Student: The target is a DUF3969 family protein from Klebsiella, possibly just one domain of it: MIHLIIEDRENALNYIPLIRRHLPHLAINAIKHNLNTSGYVTSFDEDKICDDILEEQSPIGDFLNLIKTLQNSGAQIKFIEQTDEESGDELPLNQLLNYVERAREIANQIERENELIIRG

The starting design is a 65-residue minibinder: SEKEEAKERSKILRRMLLKNPEFKPENLSKYRKAYLAVFSYQREKGKKLSPEEFKELFEKYLKKQ

Computed backbone of the complex, before any changes:
Amino acid sequence: MIHLIIEDRENALNYIPLIRRHLPHLAINAIKHNLNTSGYVTSFDEDKICDDILEEQSPIGDFLNLIKTLQNSGAQIKFIEQTDEESGDELPLNQLLNYVERAREIANQIERENELIIRG
Amino acid sequence: SEKEEAKERSKILRRMLLKNPEFKPENLSKYRKAYLAVFSYQREKGKKLSPEEFKELFEKYLKKQ
Repeated sequence: MIHLIIEDRENALNYIPLIRRHLPHLAINAIKHNLNTSGYVTSFDEDKICDDILEEQSPIGDFLNLIKTLQNSGAQIKFIEQTDEESGDELPLNQLLNYVERAREIANQIERENELIIRG
Repeated sequence: SEKEEAKERSKILRRMLLKNPEFKPENLSKYRKAYLAVFSYQREKGKKLSPEEFKELFEKYLKKQ
């Protein structure tokens, strides 16, 4: 699991509408509580990174759009990668982006091989 | 259905290759062949392998090439 955390609390109210647009099932009071206590926004399941990754909409694409929107609004964010019930390790954004790009490259290579097989 | 099974196999292959630091794109055909061999084994035996059993058999087929 990759947990998205907002570190900067002085603009917490500014982030609530952005979070609601991407996570419309969350109540405003729940978002406020999470931002004021831990900075928690949402979690992403790493096993879903490759799901629909070449499509216009994908689980990882939606997660990255939220990240981009928060950063463009001035949010200071971090990621915690947790594999067990232990506390997780911080995951730098550039490492997350590199992992996603590797997943895209693998998906593209599989699609190119599939096209050659069909033609073949 | 066969279409749903093919989609699931592609998802599993993508995840396996992503998690393998030794995988290089030029070896895709070799890795795919090993994966399909494990899938064929599962189909012939009528059972799904555990993740550990899958990895062991996959590496065995990969080395045979």

What is the site like?

Tutor: It is a helical surface where the target's C50, L54, Y99, A103, I106, A107 and I110 form a largely nonpolar patch, bordered by polar groups such as D47, D51, R102, E113 and N114. The binder meets it with its first two helices and the loop between them. Structures and outcomes alike are computed, not measured, with each effect drawn from a comparison of predicted interfaces. Every mutant is judged against the parent, the best design so far.

Student: What does L13A, in the first helix, do?

Tutor: It underperforms the parent by a wide margin in silico. The binder's L13 rests against target I110, and with alanine there is no reliable prediction of how the chains meet. The short side chain probably leaves that isoleucine uncovered.

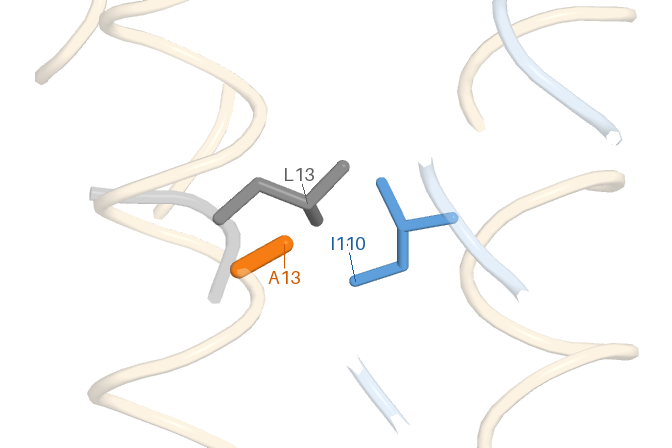
L13A beside target I110, with the old side chain gray, the new one orange and target residues blue. Here and below, any dashes link polar atoms that lie close in one sampled model; the text follows the consensus of the predictions, so the two can differ.

Student: And L17F, one turn along?

Tutor: This mutant underperforms in silico. The binder's L17 touches target I106 while its backbone hydrogen-bonds to target R102. The mutant's placement is uncertain, so it is only an inference that a rigid ring fits that space poorly.

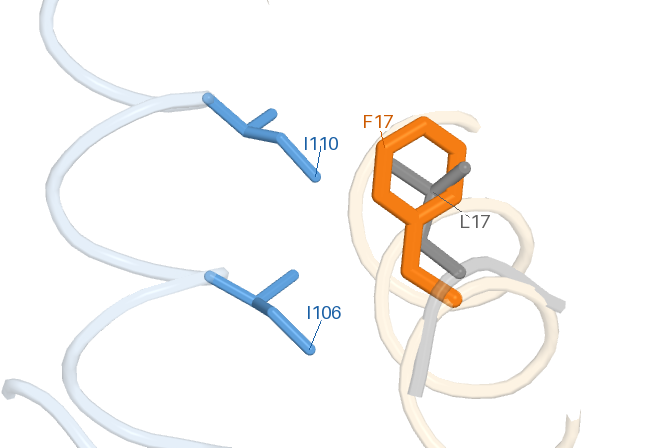
L17F with target I106 and I110.

Student: How does S10I+L18E fare?

Tutor: In silico it underperforms heavily, with no dependable binding arrangement. The binder's S10 only grazes target I110, whereas L18 lies among target Y99, R102, A103 and I106. Burying a carboxylate there could be costly, but the effects of the two mutations cannot be separated.

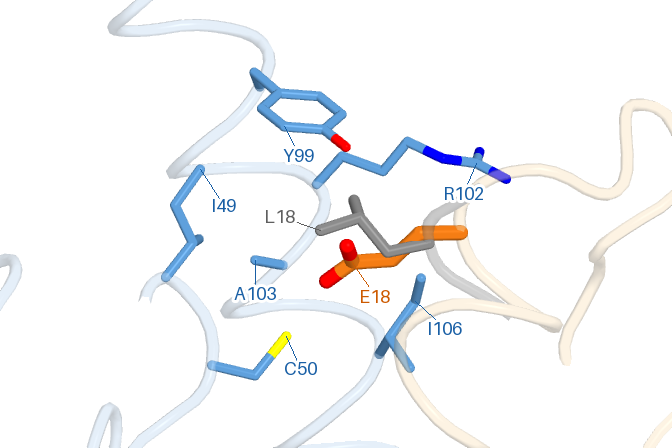
L18E, laid onto the parent's pose, with target Y99, R102, A103 and I106.

Student: What about R32E, in the second helix?

Tutor: It underperforms in silico. The binder's R32 forms a salt bridge with target E113 and a hydrogen bond with target N114. The mutant cannot be placed with confidence, but glutamate would presumably repel E113 where arginine attracts it.

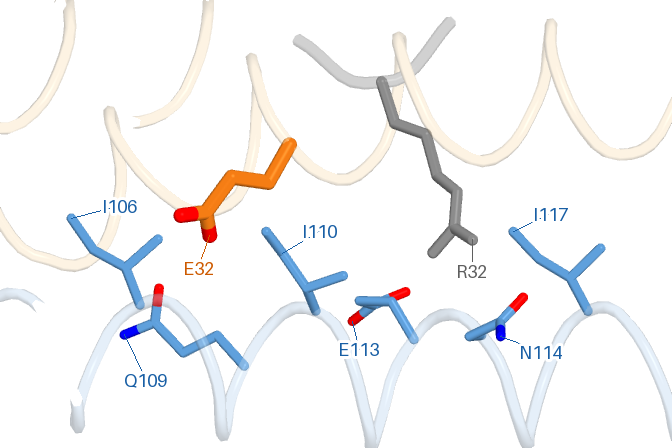
R32E near target I110, E113, N114 and I117.

Student: And R32P at the same position?

Tutor: Proline also underperforms in silico, again without a trustworthy pose. It cannot supply arginine's bonds to target E113 and N114, and it may distort the helix. Losing those bonds is a plausible cause common to both replacements.

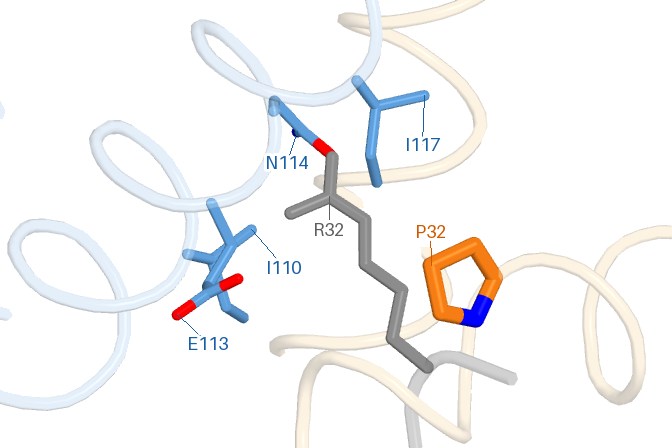
R32P with target I110, E113, N114 and I117.

Student: What happens with L13Y?

Tutor: The mutant underperforms in silico, and its contacts are unresolved. Since neither alanine nor tyrosine matches leucine here, target I110 seems to prefer a medium-sized aliphatic partner.

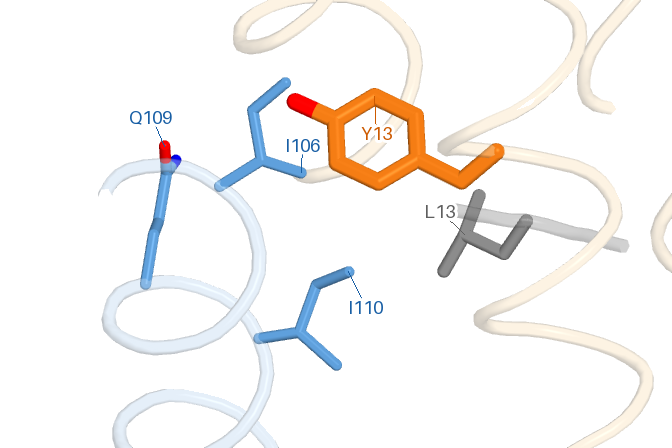
L13Y near target I106, Q109 and I110.

Student: How about L17V+L28H?

Tutor: The pair greatly underperforms in silico, leaving no clear docking position. In the parent, L17 meets target I106, and L28 in the second helix lies against target Q109, I110 and E113. Valine shortens one side chain and histidine makes the other more polar; either could be responsible.

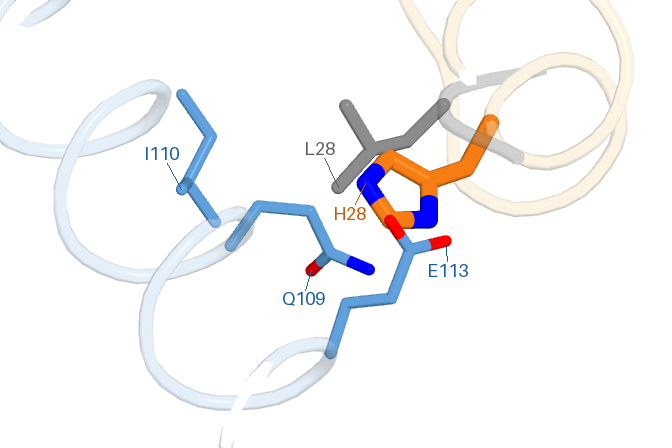
L28H, laid onto the parent's pose, with target Q109, I110 and E113.

Student: What does L18V do?

Tutor: It outperforms the parent in silico and is carried forward. Valine keeps leucine's contacts with target Y99, R102, A103 and I106, adds target C50, and gains a backbone hydrogen bond to R102. Elsewhere, binder S10 now hydrogen-bonds to target N114, and binder R15 trades packing against target D47 for a salt bridge with D51. The smaller side chain may let the whole helix settle more comfortably.

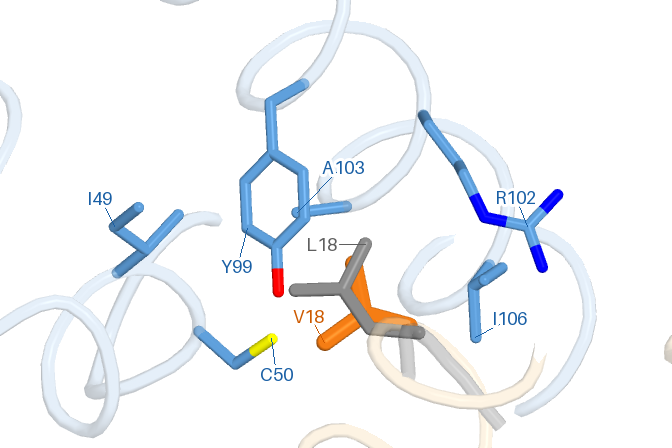
L18V among target C50, Y99, R102, A103 and I106.

Student: And R14L, in the first helix of that new parent?

Tutor: In silico this outperforms too, so the parent becomes R14L+L18V. Arginine lies against target C50, A107 and I110; leucine keeps these and also reaches L54, A103 and I106. Such nonpolar surroundings probably suit a branched hydrocarbon better than a charged side chain. Binder K11 also comes against target D51 and L54. In exchange, binder V18 leaves target C50, binder R15 loses a hydrogen bond to the backbone of target D47, and binder E8 approaches the like-charged target E55.

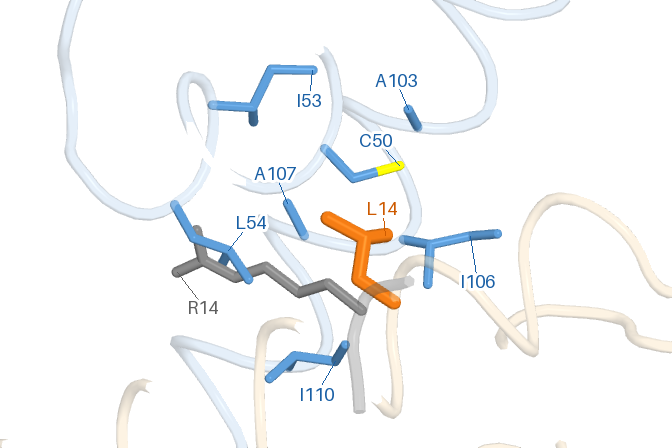
R14L among target C50, L54, A103, I106, A107 and I110.

Student: What comes of L14V?

Tutor: It underperforms sharply in silico. Valine retains target C50, I106 and A107 but no longer reaches L54, A103 or I110. Binder R15 also loses its packing against target D47, and binder S29 its backbone hydrogen bond to target E113. The same shortening that helps at position 18 apparently leaves this pocket underfilled.

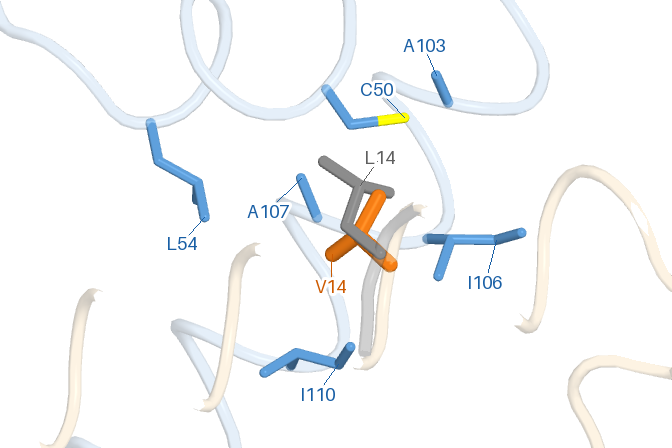
L14V with target C50, L54, A103, I106, A107 and I110.

Student: How does S10T compare with the parent?

Tutor: Threonine underperforms in silico. It keeps serine's hydrogen bond to target N114 and adds contact with target L54 and I110, so its own contacts don't explain the result. Farther along, packing is lost between binder R15 and target D47, and between binder V18 and target R102, which may mean the extra methyl nudges the helix.

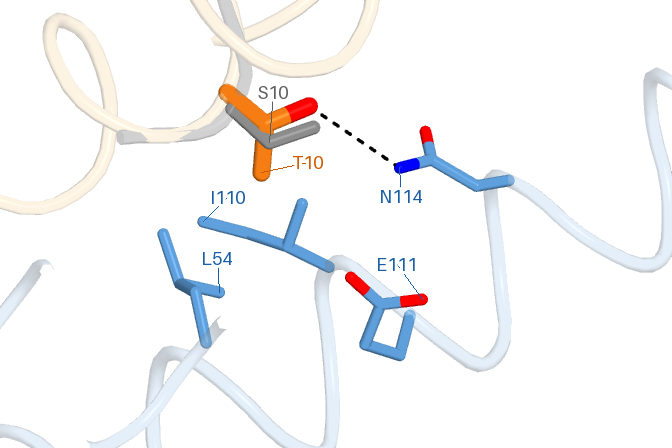
S10T near target L54, I110, E111 and N114.

Student: And L17I+V18I?

Tutor: Together they underperform by a large margin in silico. Binder I18 makes the same contacts as valine, with target Y99, R102 and A103. Binder I17 still touches target I106 but lacks the backbone bond to R102. Hydrogen bonds from binder F23, S29 and R32 to the target disappear as well. Branching close to the backbone at position 17 might disturb the fit, though neither mutation is tested alone.

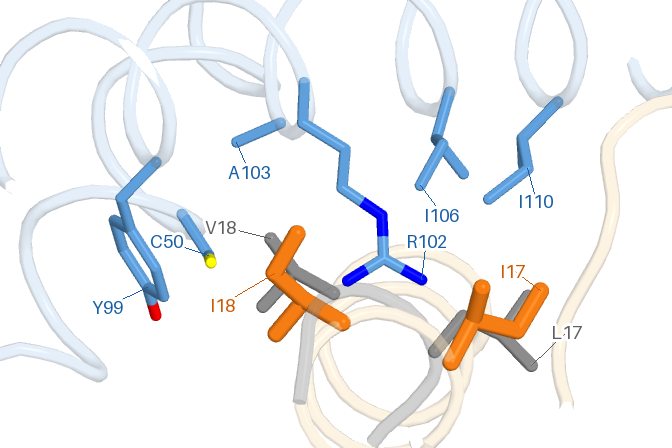
L17I+V18I with target Y99, R102, A103 and I106.

Student: What about V18W+F23Q, which changes both helix and loop?

Tutor: This mutant strongly underperforms in silico, and the binder shifts on the target. Tryptophan keeps target Y99 and A103 and reaches E46, I49 and C50, but gives up R102. Glutamine touches target R102 without phenylalanine's backbone bond to it or its contact with target I106. Binder L17 loses its bond to R102 too. New contacts from binder L28, Y35 and L36 apparently cannot make up for this rearrangement, which either mutation might cause.

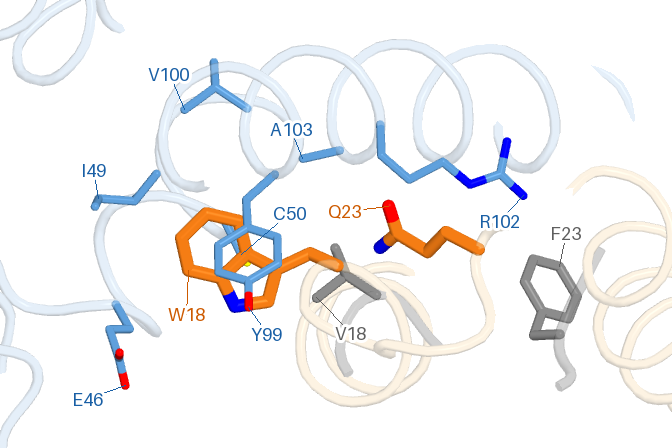
V18W+F23Q with target E46, I49, C50, Y99 and R102.

Student: How does L17Q+L28H do?

Tutor: It underperforms severely in silico, and no credible complex emerges. Both leucines, one against target I106 and the other against target Q109, I110 and E113, give way to polar residues, which likely weakens nonpolar packing. L28H appears in the earlier pair too, but always with a change at position 17, so its share is unknown.

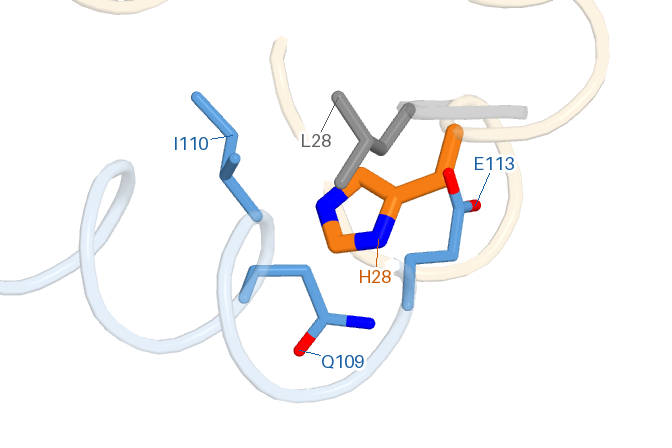
L28H from this pair, overlaid on the parent's pose, beside target Q109, I110 and E113.

Student: And L28I by itself?

Tutor: In silico it underperforms. Isoleucine keeps target E113 but loses Q109 and I110, and hydrogen bonds from binder F23, S29 and R32 drop out. The two side chains are equal in size and similarly nonpolar, so shape seems to be what matters.

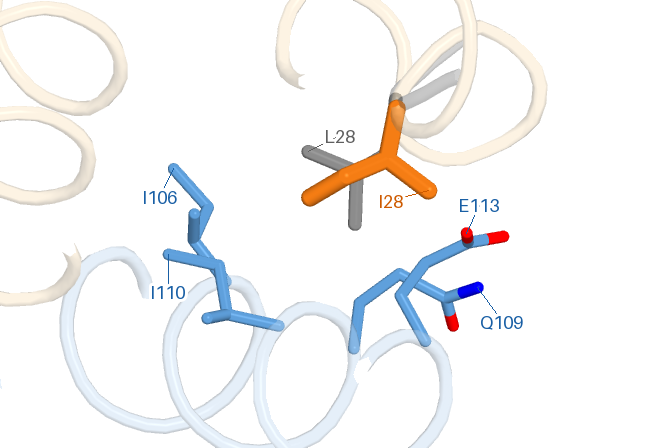
L28I near target I106, Q109, I110 and E113.

Student: What does L17M give?

Tutor: A mutant that underperforms greatly in silico. Methionine still meets target I106, but the backbone bond to target R102 is gone. Binder V18 moves its packing from target R102 to C50, and binder S29 loses its bond to target E113. Leucine's particular shape may hold this stretch of backbone in place, which would fit the other mutants at position 17.

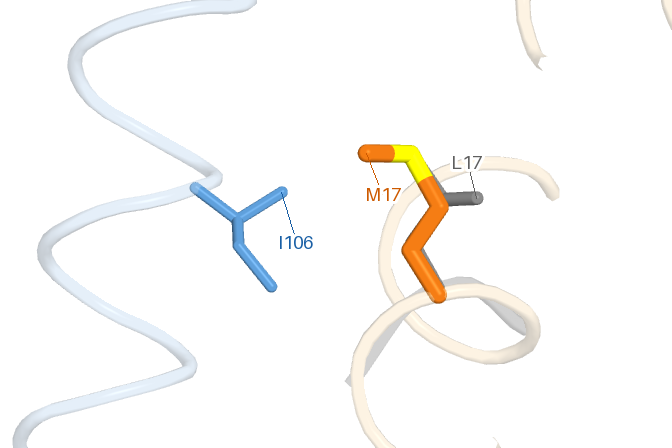
L17M beside target I106.

Student: How about L13A+K19E?

Tutor: The combination underperforms by a long way in silico, with no settled pose. It removes the leucine that covers target I110 and reverses the charge of the lysine paired with target D47. L13A alone is very damaging in the starting design, so this says little about K19E, although repulsion from D47 is plausible.

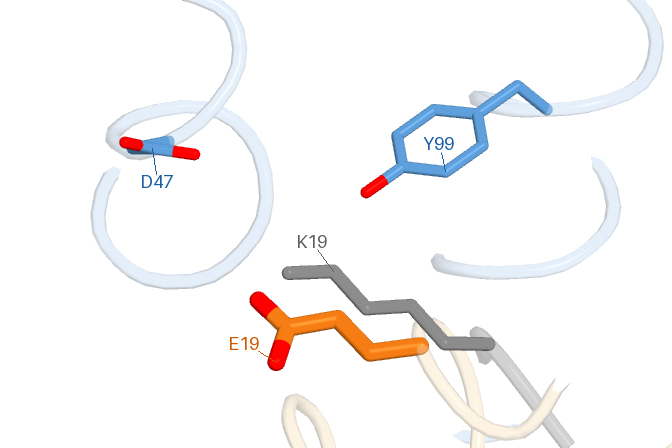
K19E with target D47 and Y99.

Student: And A6L+E56A?

Tutor: It outperforms the parent in silico, and both mutations are kept. Binder A6, early in the first helix, has no consistent target contact, while leucine reaches target N114 and I118. Binder position 56, in the third helix, makes no lasting contact before or after. Extending the interface through L6 is the likelier explanation, but no mutant isolates it.

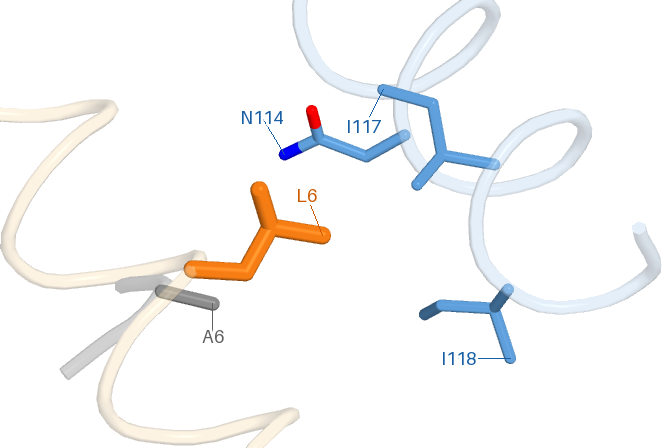
A6L with target N114, I117 and I118.

Student: Which design is best overall?

Tutor: A6L+R14L+L18V+E56A, which far outperforms the starting design in silico and has a confidently predicted interface: SEKEELKERSKILLRMLVKNPEFKPENLSKYRKAYLAVFSYQREKGKKLSPEEFKALFEKYLKKQ

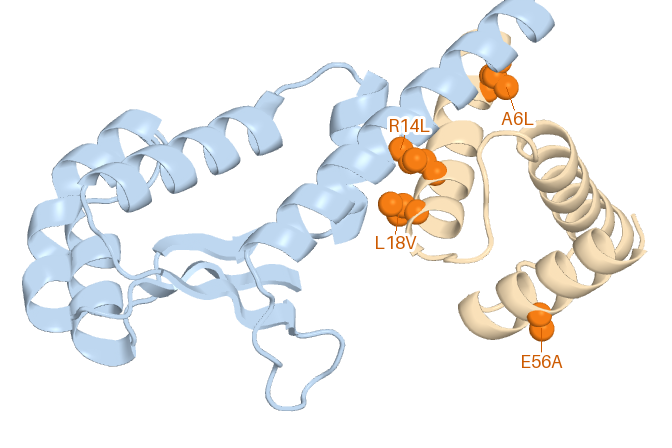
The final complex, with the target pale blue, the binder pale orange and the side chains that differ from the start as orange spheres.

Student: So what does this target want from a binder?

Tutor: The predictions favor a closely fitted aliphatic core. Binder L14 fills the patch between target C50, L54, A103 and I110, L13 and L28 cover target I110, and L17 joins F23 against target I106. At binder position 18, facing target Y99 and A103, valine is preferred to leucine. Leucine at position 6 may usefully extend this surface to target I118.

Around the core, the favored design offers backbone hydrogen bonds to target R102 from binder positions 17, 18, 20 and 23, a small serine at 10 for target N114, and arginine at 32 for target E113 and N114. Binder K11, R15 and K19 pair with target E55, D51 and D47, respectively, though their separate contributions are untested.

The predictions argue against shrinking L13 or L14, placing aromatic rings at 13 or 17, and replacing R32 with glutamate or proline. Polar residues in the core and tryptophan at 18 also look unfavorable, but only on the evidence of paired mutations. Even S10T, L17M and L28I underperform in silico, so similar chemistry is no substitute for the shape that fits.